# A nanobody against a Bacillota DUF961 family protein

The surface covered by the nanobody was a patch of strands and adjoining loops on a DUF961 family protein from Bacillota, where hydrophobic side chains lay among small and charged residues. All structures and binding outcomes described here came from computation, not experiment.

Target sequence, possibly a single domain of the protein: MAKVMKIIPDINKTFGDLMYLGKEDRFLYVDGKKGETPTGAIYKLASSIQGGEVSVYIEGTPKEFGFMSKVSVKDVEITHRAQVSGNFANVITAINAVDIVSVDKNSSNQGNQAPGAK

Starting nanobody (VHH): QVQLQESGGGLVQAGGSLRLSCAASGSTFIIEASGWYRQAPGKQREFVAISNDDFTAYAGSVKGRFTISRDNAKNTVYLQMNSLEPEDTAVYYCNVAIGSENYWGQGTQVTVSA

Folding the sequences together gives this model.
């Protein structure tokens, strides 16, 4: 059985800026019954580096964002595994994070300043 | 109330180019973000491109060949498609954000022959 590596990426270098495109709520099923509230969501994002769509799964009550609003994700973990379908094997990439938040574009009462200079 | 009308699709040979347009009409509004999606026969709709004033992203399969743009004075979104391949054959849909709402066009057929 192949070992599943867990990759903790540099989020900014991997994804750059992220924009919200939508989400798909996920529900827990017990004995074929769908739960009444979502237990997580797959967020569909566009990355300035990877392009779109990047799917990120996050557990917890799903959050709502505006279409193309800027977001950031926290504590990303990436896994890859092979999945055999007939005579063909596909690589499945799973991207998980612990949270997703809006990136506030409102000015914080300052002119645009470079981050702390070296 | 907002209506989107795509145009510019058609039949083109591989290696050729097409420019798709998506004109928004209706009440007075400002397009805040725009995108293009496509759906080939028997496949799921897939992302092609997205843009707002500060951000542009493409699907990996079209990056470097397709360019999304917008003319706010005309409320029109464009997709310039160069170096077309048969695999680009699909119905192309524009998608725009106006206010807090998201609108889809009816689609335009692009067919790329070998």
């Amino acid at each position: 059985m192949a070992k599943v590596m867990k990759i903790i990426p540099d989020i900014n270098k991997t994804f750059g800026d992220l924009m919200y495109l939508g989400k798909e709520d996920r529900f827990l099923y017990v004995d074929g019954k769908k739960g009444e509230t979502p237990t997580g969501a797959i967020y569909k994002l566009a990355s300035s580096i990877q392009g779109g769509e990047v799917s990120v799964y996050i557990e917890g009550t799903p959050k709502e964002f505006g279409f193309m609003s800027k977001v950031s994700v926290k504590d990303v973990e990436i896994t890859h595994r092979a999945q055999v379908s007939g005579n063909f094997a596909n690589v499945i990439t799973a991207i998980n994070a612990v949270d997703i938040v809006s990136v506030d574009k409102n000015s914080s009462n300052q002119g645009n300043q470079a981050p702390g200079a070296k | 109330q907002v209506q989107l009308q795509e145009s510019g699709g058609g039949l083109v040979q591989a290696g050729g180019s097409l420019r798709l347009s998506c004109a928004a009409s209706g009440s007075t509004f400002i397009i805040e973000a725009s995108g293009w999606y496509r759906q080939a026969p028997g496949k799921q709709r897939e992302f092609v491109a997205i843009s707002n004033d500060d951000f542009t992203a493409y699907a990996g399969s079209v990056k470097g060949r397709f360019t999304i743009s917008r003319d706010n004075a005309k409320n029109t979104v464009y997709l310039q498609m160069n170096s077309l391949e048969p695999e680009d054959t699909a119905v192309y849909y524009c998608n725009v954000a106006i206010g807090s709402e998201n609108y889809w066009g009816q689609g335009t057929q692009v067919t790329v022959s070998a």

Numbering runs sequentially along each chain and follows no antibody scheme.

At the start, the binder's CDR2 lay across the target's strands around Met19, Ala46 and Gly52, with framework Phe47 against target Leu21, Gly52 and Glu53. The target loop bearing Phe67 and Met68 met residues from all three CDRs. Each mutant was made from, and compared with, the working design, meaning the best sequence up to that point.

## 1. Y58I

Y58I, in CDR2, ranked worse than the starting design. Tyr58 had formed a backbone-to-backbone hydrogen bond with target Gly52, and the mutant could not be placed reliably. Isoleucine has the same backbone groups, so its side chain may have disturbed that pairing indirectly.

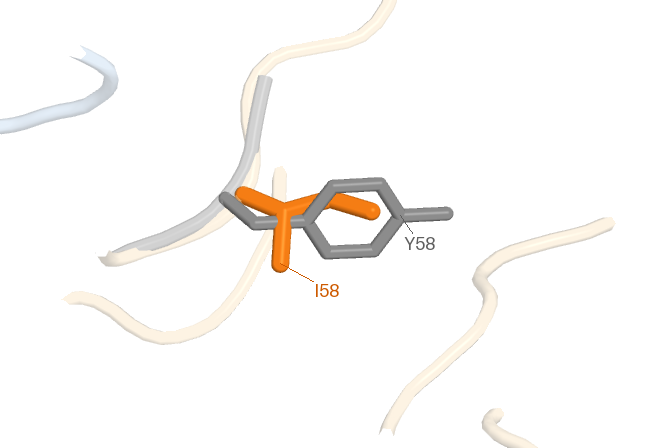
Y58I laid onto the earlier pose, with the old side chain gray and the new one orange; target residues, blue in these close-ups, are too distant to appear. Dashes in these pictures mark polar contacts in a single prediction; some don't hold up in repeat predictions, and the text doesn't count them.

## 2. F55Y

The calculation strongly disfavored F55Y. In CDR2, Phe55 had rested against target Asp17, Met19, Ala46, Ser47 and Ser48, and with tyrosine no dependable pose emerged. The added hydroxyl may have lacked room or a hydrogen-bonding partner.

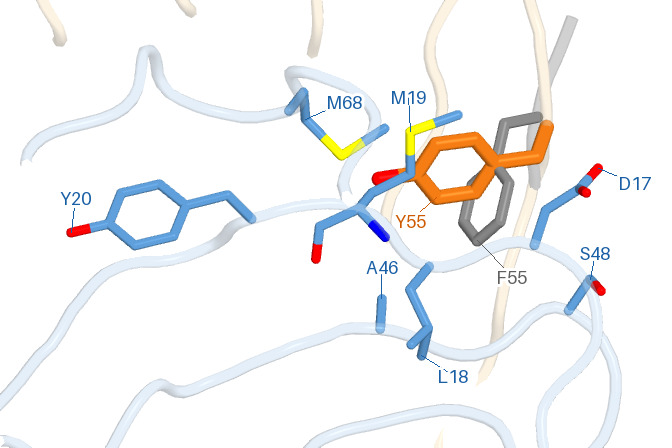
F55Y on the earlier pose, among target Asp17, Met19, Ala46, Ser48 and Met68.

## 3. N52I

N52I was predicted to diminish binding sharply. Asn52, in CDR2, had touched target Met68, whereas the mutant's position was uncertain. A hydrophobic residue might seem a natural neighbor for methionine, and the contacts did not explain the loss.

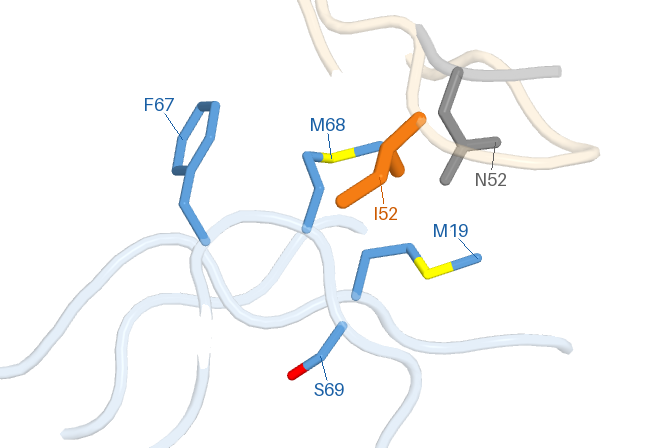
N52I on the earlier pose, near target Met19, Phe67, Met68 and Ser69.

## 4. A57L

With A57L in CDR2, predicted binding was reduced. Ala57 had sat against target Gly51, and the leucine mutant found no well-defined pose. Glycine lets a partner come very close to the backbone, so there was probably little space for a larger group.

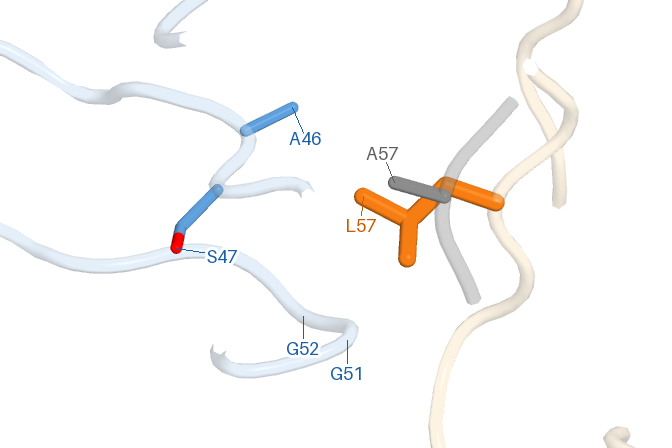
A57L beside target Ala46, Ser47, Gly51 and Gly52.

## 5. F55L

F55L ranked far worse. Leucine kept the position hydrophobic, but the complex could no longer be modelled with confidence. A branched side chain presumably could not reproduce the flat ring's contact with target Met19 and its neighbors.

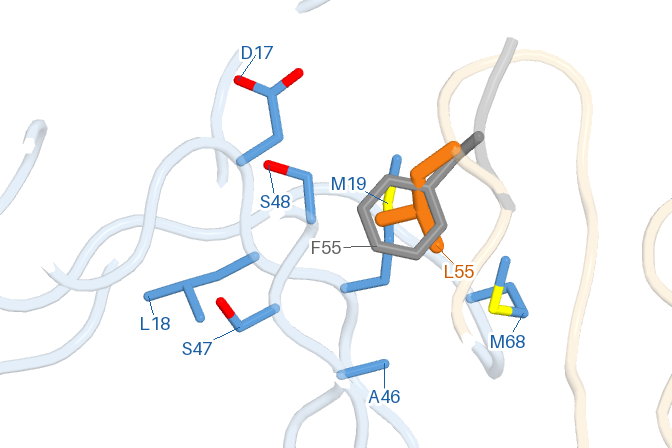
F55L on the earlier pose, facing target Asp17, Met19, Ala46, Ser47 and Ser48.

## 6. Y58T

Y58T was less likely to bind, by the model. The pose shifted, and the backbone hydrogen bond from binder position 58 moved from target Gly52 to Gly51. Threonine, like isoleucine, branches at the β-carbon and lacks a ring, either of which might have altered how CDR2 settled.

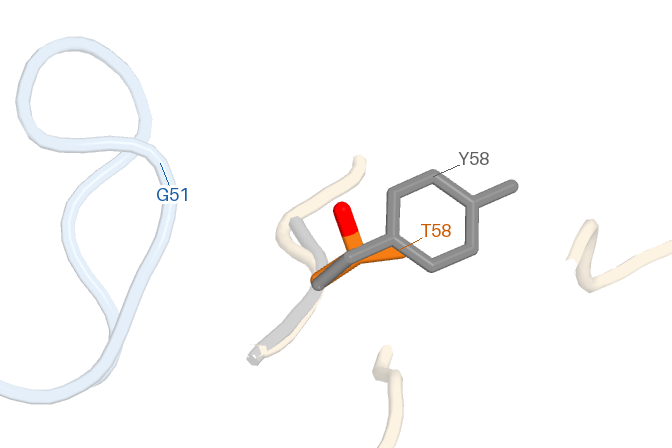
Y58T near target Gly51, with the old binder laid onto the new pose.

## 7. F55V

Predicted binding was greatly reduced by F55V, and the nanobody's placement became unreliable. Valine was probably too short to span the target surface from Asp17 and Met19 to Ser48, as the ring had done.

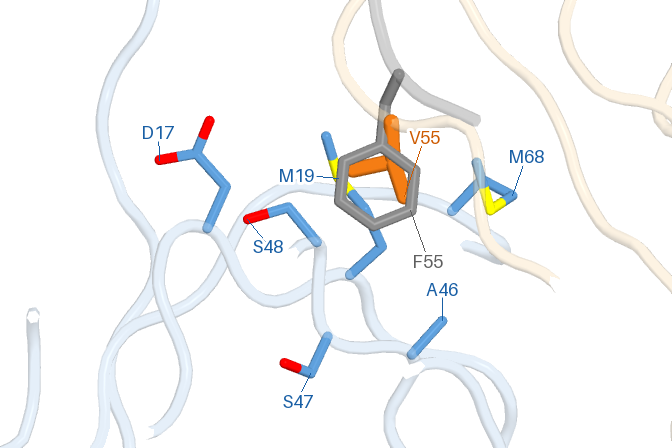
F55V on the earlier pose, with target Asp17, Met19, Ala46, Ser47 and Ser48.

## 8. F55T

F55T was heavily disfavored by the calculation, with no clear binding mode. Threonine's hydroxyl could in principle pair with target Asp17 or the serines, but it apparently did not make up for the missing ring.

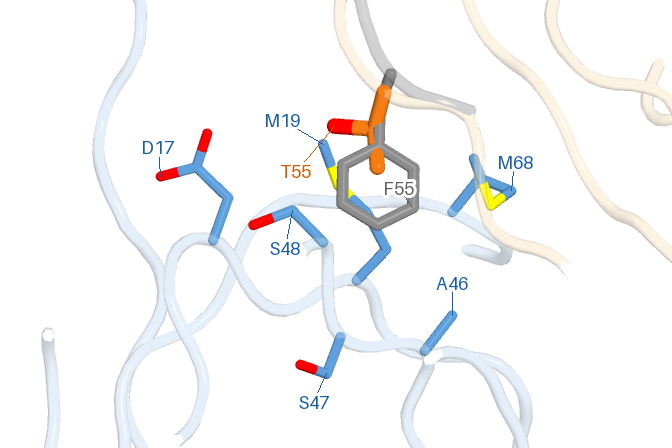
F55T on the earlier pose, opposite target Asp17, Met19, Ala46, Ser47 and Ser48.

## 9. F55N

F55N ranked worse, though by less than the other replacements of Phe55. The pose was again unresolved, consistent with a need for the ring's contact with target Met19 and Ala46. The contacts gave no reason for the milder penalty.

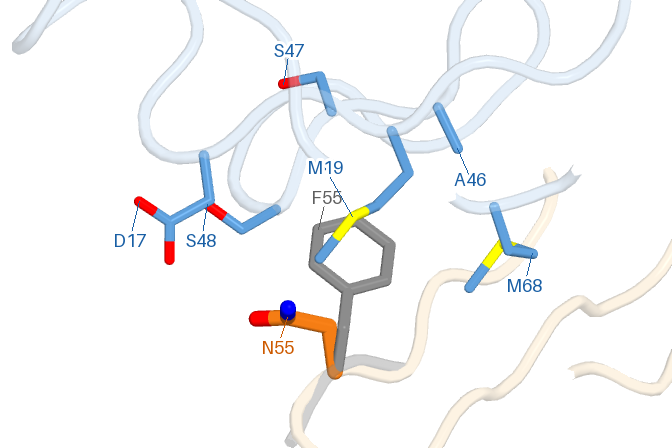
F55N on the earlier pose, near target Asp17, Met19, Ala46, Ser47 and Ser48.

## 10. D53G

D53G left predicted binding essentially unchanged. Neither aspartate nor glycine at this CDR2 position made lasting contact with the target, which may be why losing the charge mattered so little. The working design kept Asp53.

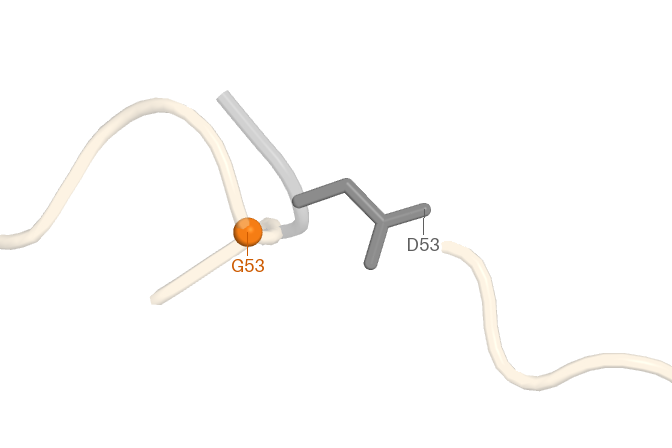
D53G, with no target residue close enough to be drawn.

## 11. N52L

N52L made the nanobody much less likely to bind, by the model. In place of Asn52's contact with target Met68, there was no trustworthy pose. Together with the isoleucine result, this suggested that branched aliphatic side chains fitted the site poorly.

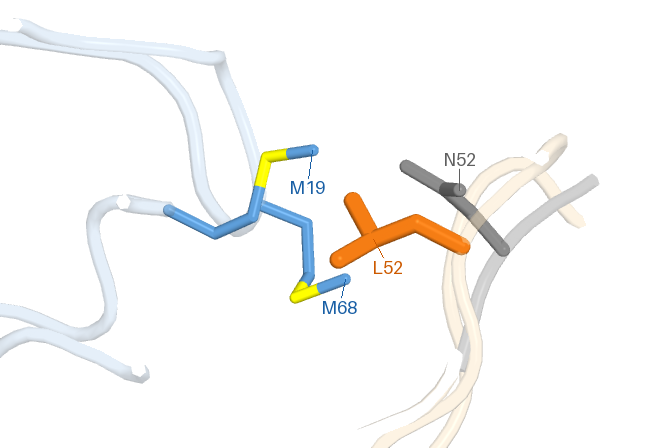
N52L on the earlier pose, near target Met19 and Met68.

## 12. A57R

A57R ranked far worse, and its docking was uncertain. Arginine put a long, charged side chain where a methyl group had met target Gly51. Crowding, perhaps compounded by burial of the charge, was a plausible cause.

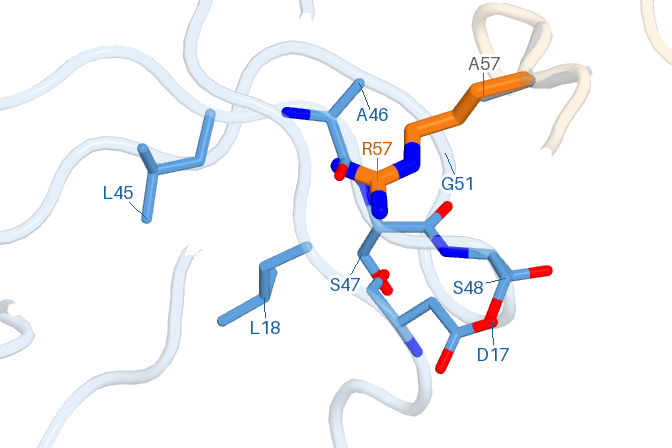
A57R on the earlier pose, among target Asp17, Leu45, Ala46, Ser47, Ser48 and Gly51.

## 13. A33M

The CDR1 replacement A33M was predicted to diminish binding. Ala33 had lain against target Met68, and the mutant had no settled pose. The longer side chain may have competed for space that the target's methionine occupied.

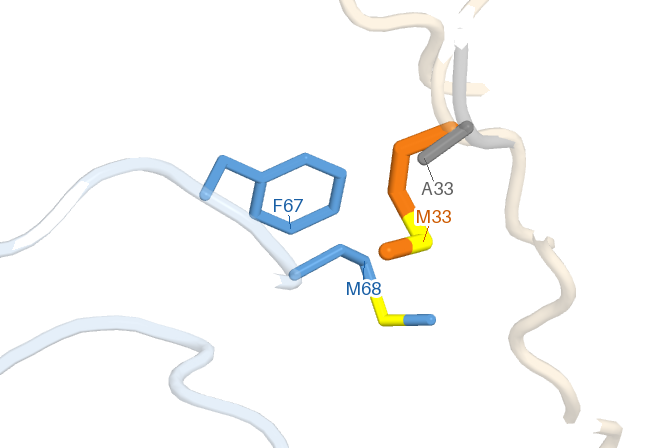
A33M on the earlier pose, next to target Phe67 and Met68.

## 14. A57I

The calculation disfavored A57I, which gave no convincing arrangement of the two chains. Like leucine and arginine, isoleucine was probably too bulky for the close approach that alanine made to target Gly51.

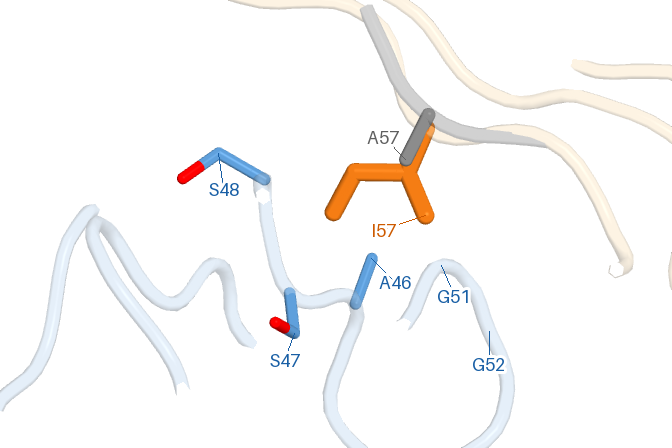
A57I on the earlier pose, beside target Ala46, Ser47, Ser48, Gly51 and Gly52.

## 15. A33W

For A33W, predicted binding was reduced, and the pose was poorly defined. Neither a flexible methionine nor a rigid indole had matched alanine, suggesting limited room between this CDR1 position and target Met68.

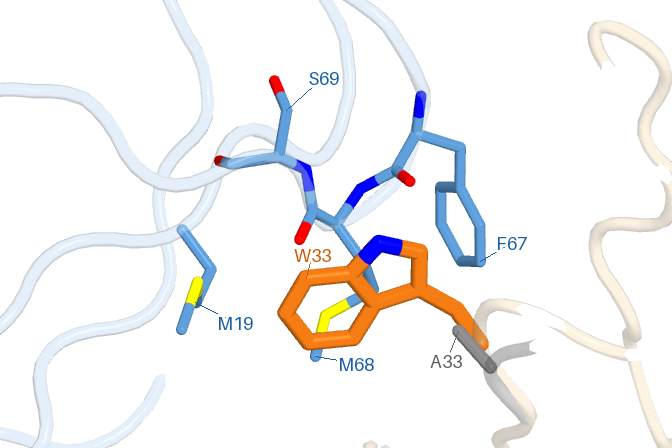
A33W on the earlier pose, near target Met19, Phe67, Met68 and Ser69.

## 16. A97K

A97K, in CDR3, was predicted to boost binding. Ala97 had made no consistent contact, whereas lysine reached target Met68. Its methylene chain can lie along a hydrophobic neighbor while leaving the charged tip exposed, which may explain the gain. A salt bridge also appeared between binder Asp54 and target Lys70. This mutant became the working design.

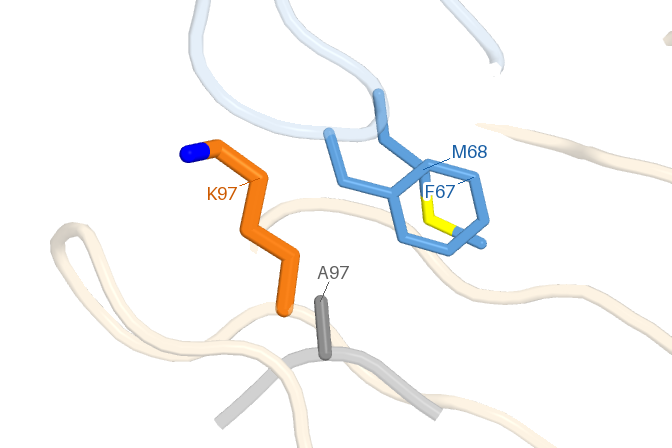
A97K beside target Phe67 and Met68.

## 17. S34A

S34A ranked about the same as the working design. Serine and alanine at this CDR1 position both only grazed target Met68, so the hydroxyl seemed to contribute little. Ser34 was retained.

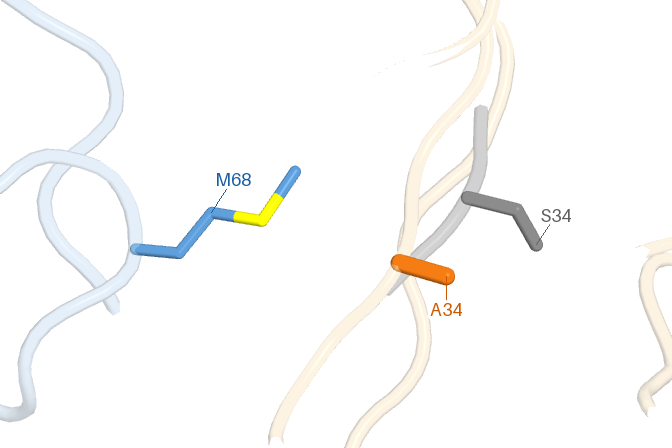
S34A near target Met68.

## 18. N95M

Predicted binding was sharply reduced by N95M, in CDR3. Methionine touched target Phe67 and Met68, just as asparagine had. Binder Asn102 gained a hydrogen bond to the backbone of target Phe67, while the salt bridge from binder Asp54 to target Lys70 disappeared. The longer side chain may have nudged the interface, but these changes did not clearly account for so large a drop.

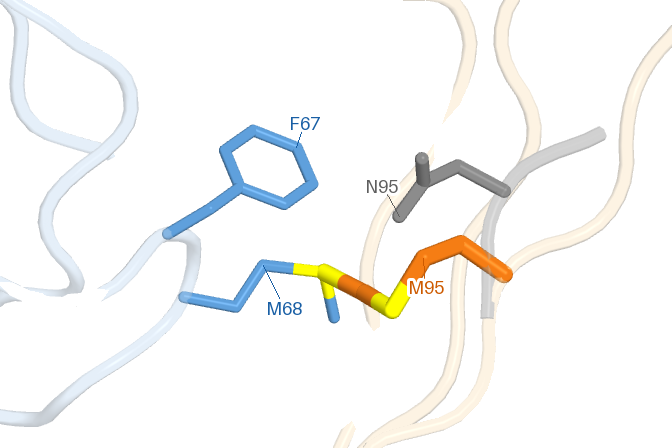
N95M against target Phe67 and Met68.

## 19. N52W

N52W was favored by the calculation and became the working design, with Lys97 retained. By this stage Asn52 lay against target Met19. Tryptophan covered Met19 along with target Asp17, Ala46, Ser47 and Ser48, the patch first held by binder Phe55. A broad, flat ring seemed to suit this surface in a way that isoleucine and leucine had not, although those were tested before A97K.

Neighboring contacts rearranged. Binder Phe55 left target Met19, and contact with target Gly52 passed from binder Phe47 to Ala57. Binder Asp53 took over from Asp54 in the salt bridge to target Lys70, while also coming close to the like charge of target Asp17.

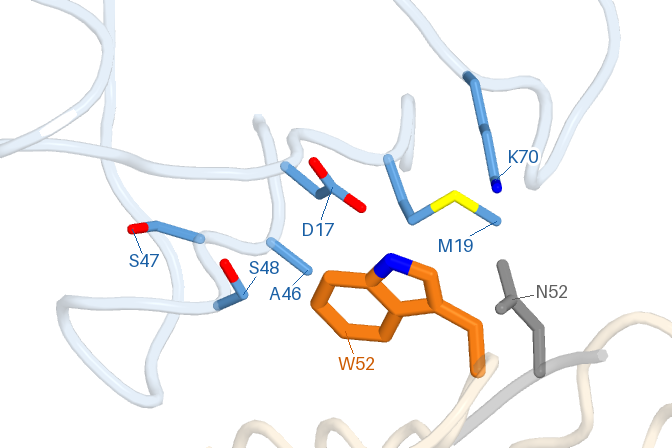
N52W among target Asp17, Met19, Ala46, Ser47, Ser48 and Lys70.

## The resulting design

The best design overall was N52W+A97K. It ranked far better than the start, and its predicted interface was moderately confident.

Final sequence: QVQLQESGGGLVQAGGSLRLSCAASGSTFIIEASGWYRQAPGKQREFVAISWDDFTAYAGSVKGRFTISRDNAKNTVYLQMNSLEPEDTAVYYCNVKIGSENYWGQGTQVTVSA

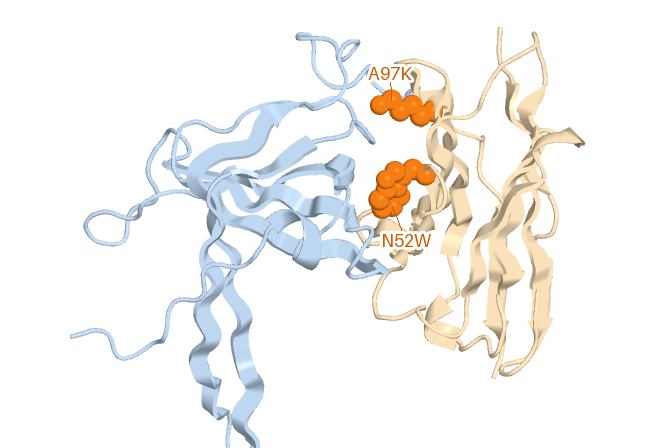
The final complex, with the target pale blue, the binder pale orange and the side chains that differ from the start as orange spheres.

## What this target wants from a binder

The predictions favored an aromatic ring over the target patch of Asp17, Met19 and Ala46 to Ser48. Binder Trp52 filled that role in the end, with Phe55 alongside on target Asp17 and Ser48. Every replacement of Phe55 ranked worse, even tyrosine, although all preceded N52W.

The target's Phe67 and Met68 formed the other anchor. Binder Ala33, Ile50, Asn95 and Lys97 surrounded Met68, while Tyr37, Asn95, Asn102 and Trp104 met Phe67. The calculation favored a long, positively charged side chain at binder position 97: in the final model, lysine also hydrogen-bonded to the backbone of target Met68 and formed a salt bridge with target Asp104.

Beside the target's glycines, the predictions favored a small alanine at binder position 57 and tyrosine at 58, whose backbone finally paired with target Gly51. Binder Ser34 and Asp53 tolerated the smaller residues tried, though Asp53 was tested before it reached target Lys70.

Extra hydrophobic bulk was not a general route to better predicted binding. The calculation disfavored larger side chains at binder positions 33 and 57, branched aliphatic ones at 52, β-branched ones at 58 and methionine at 95.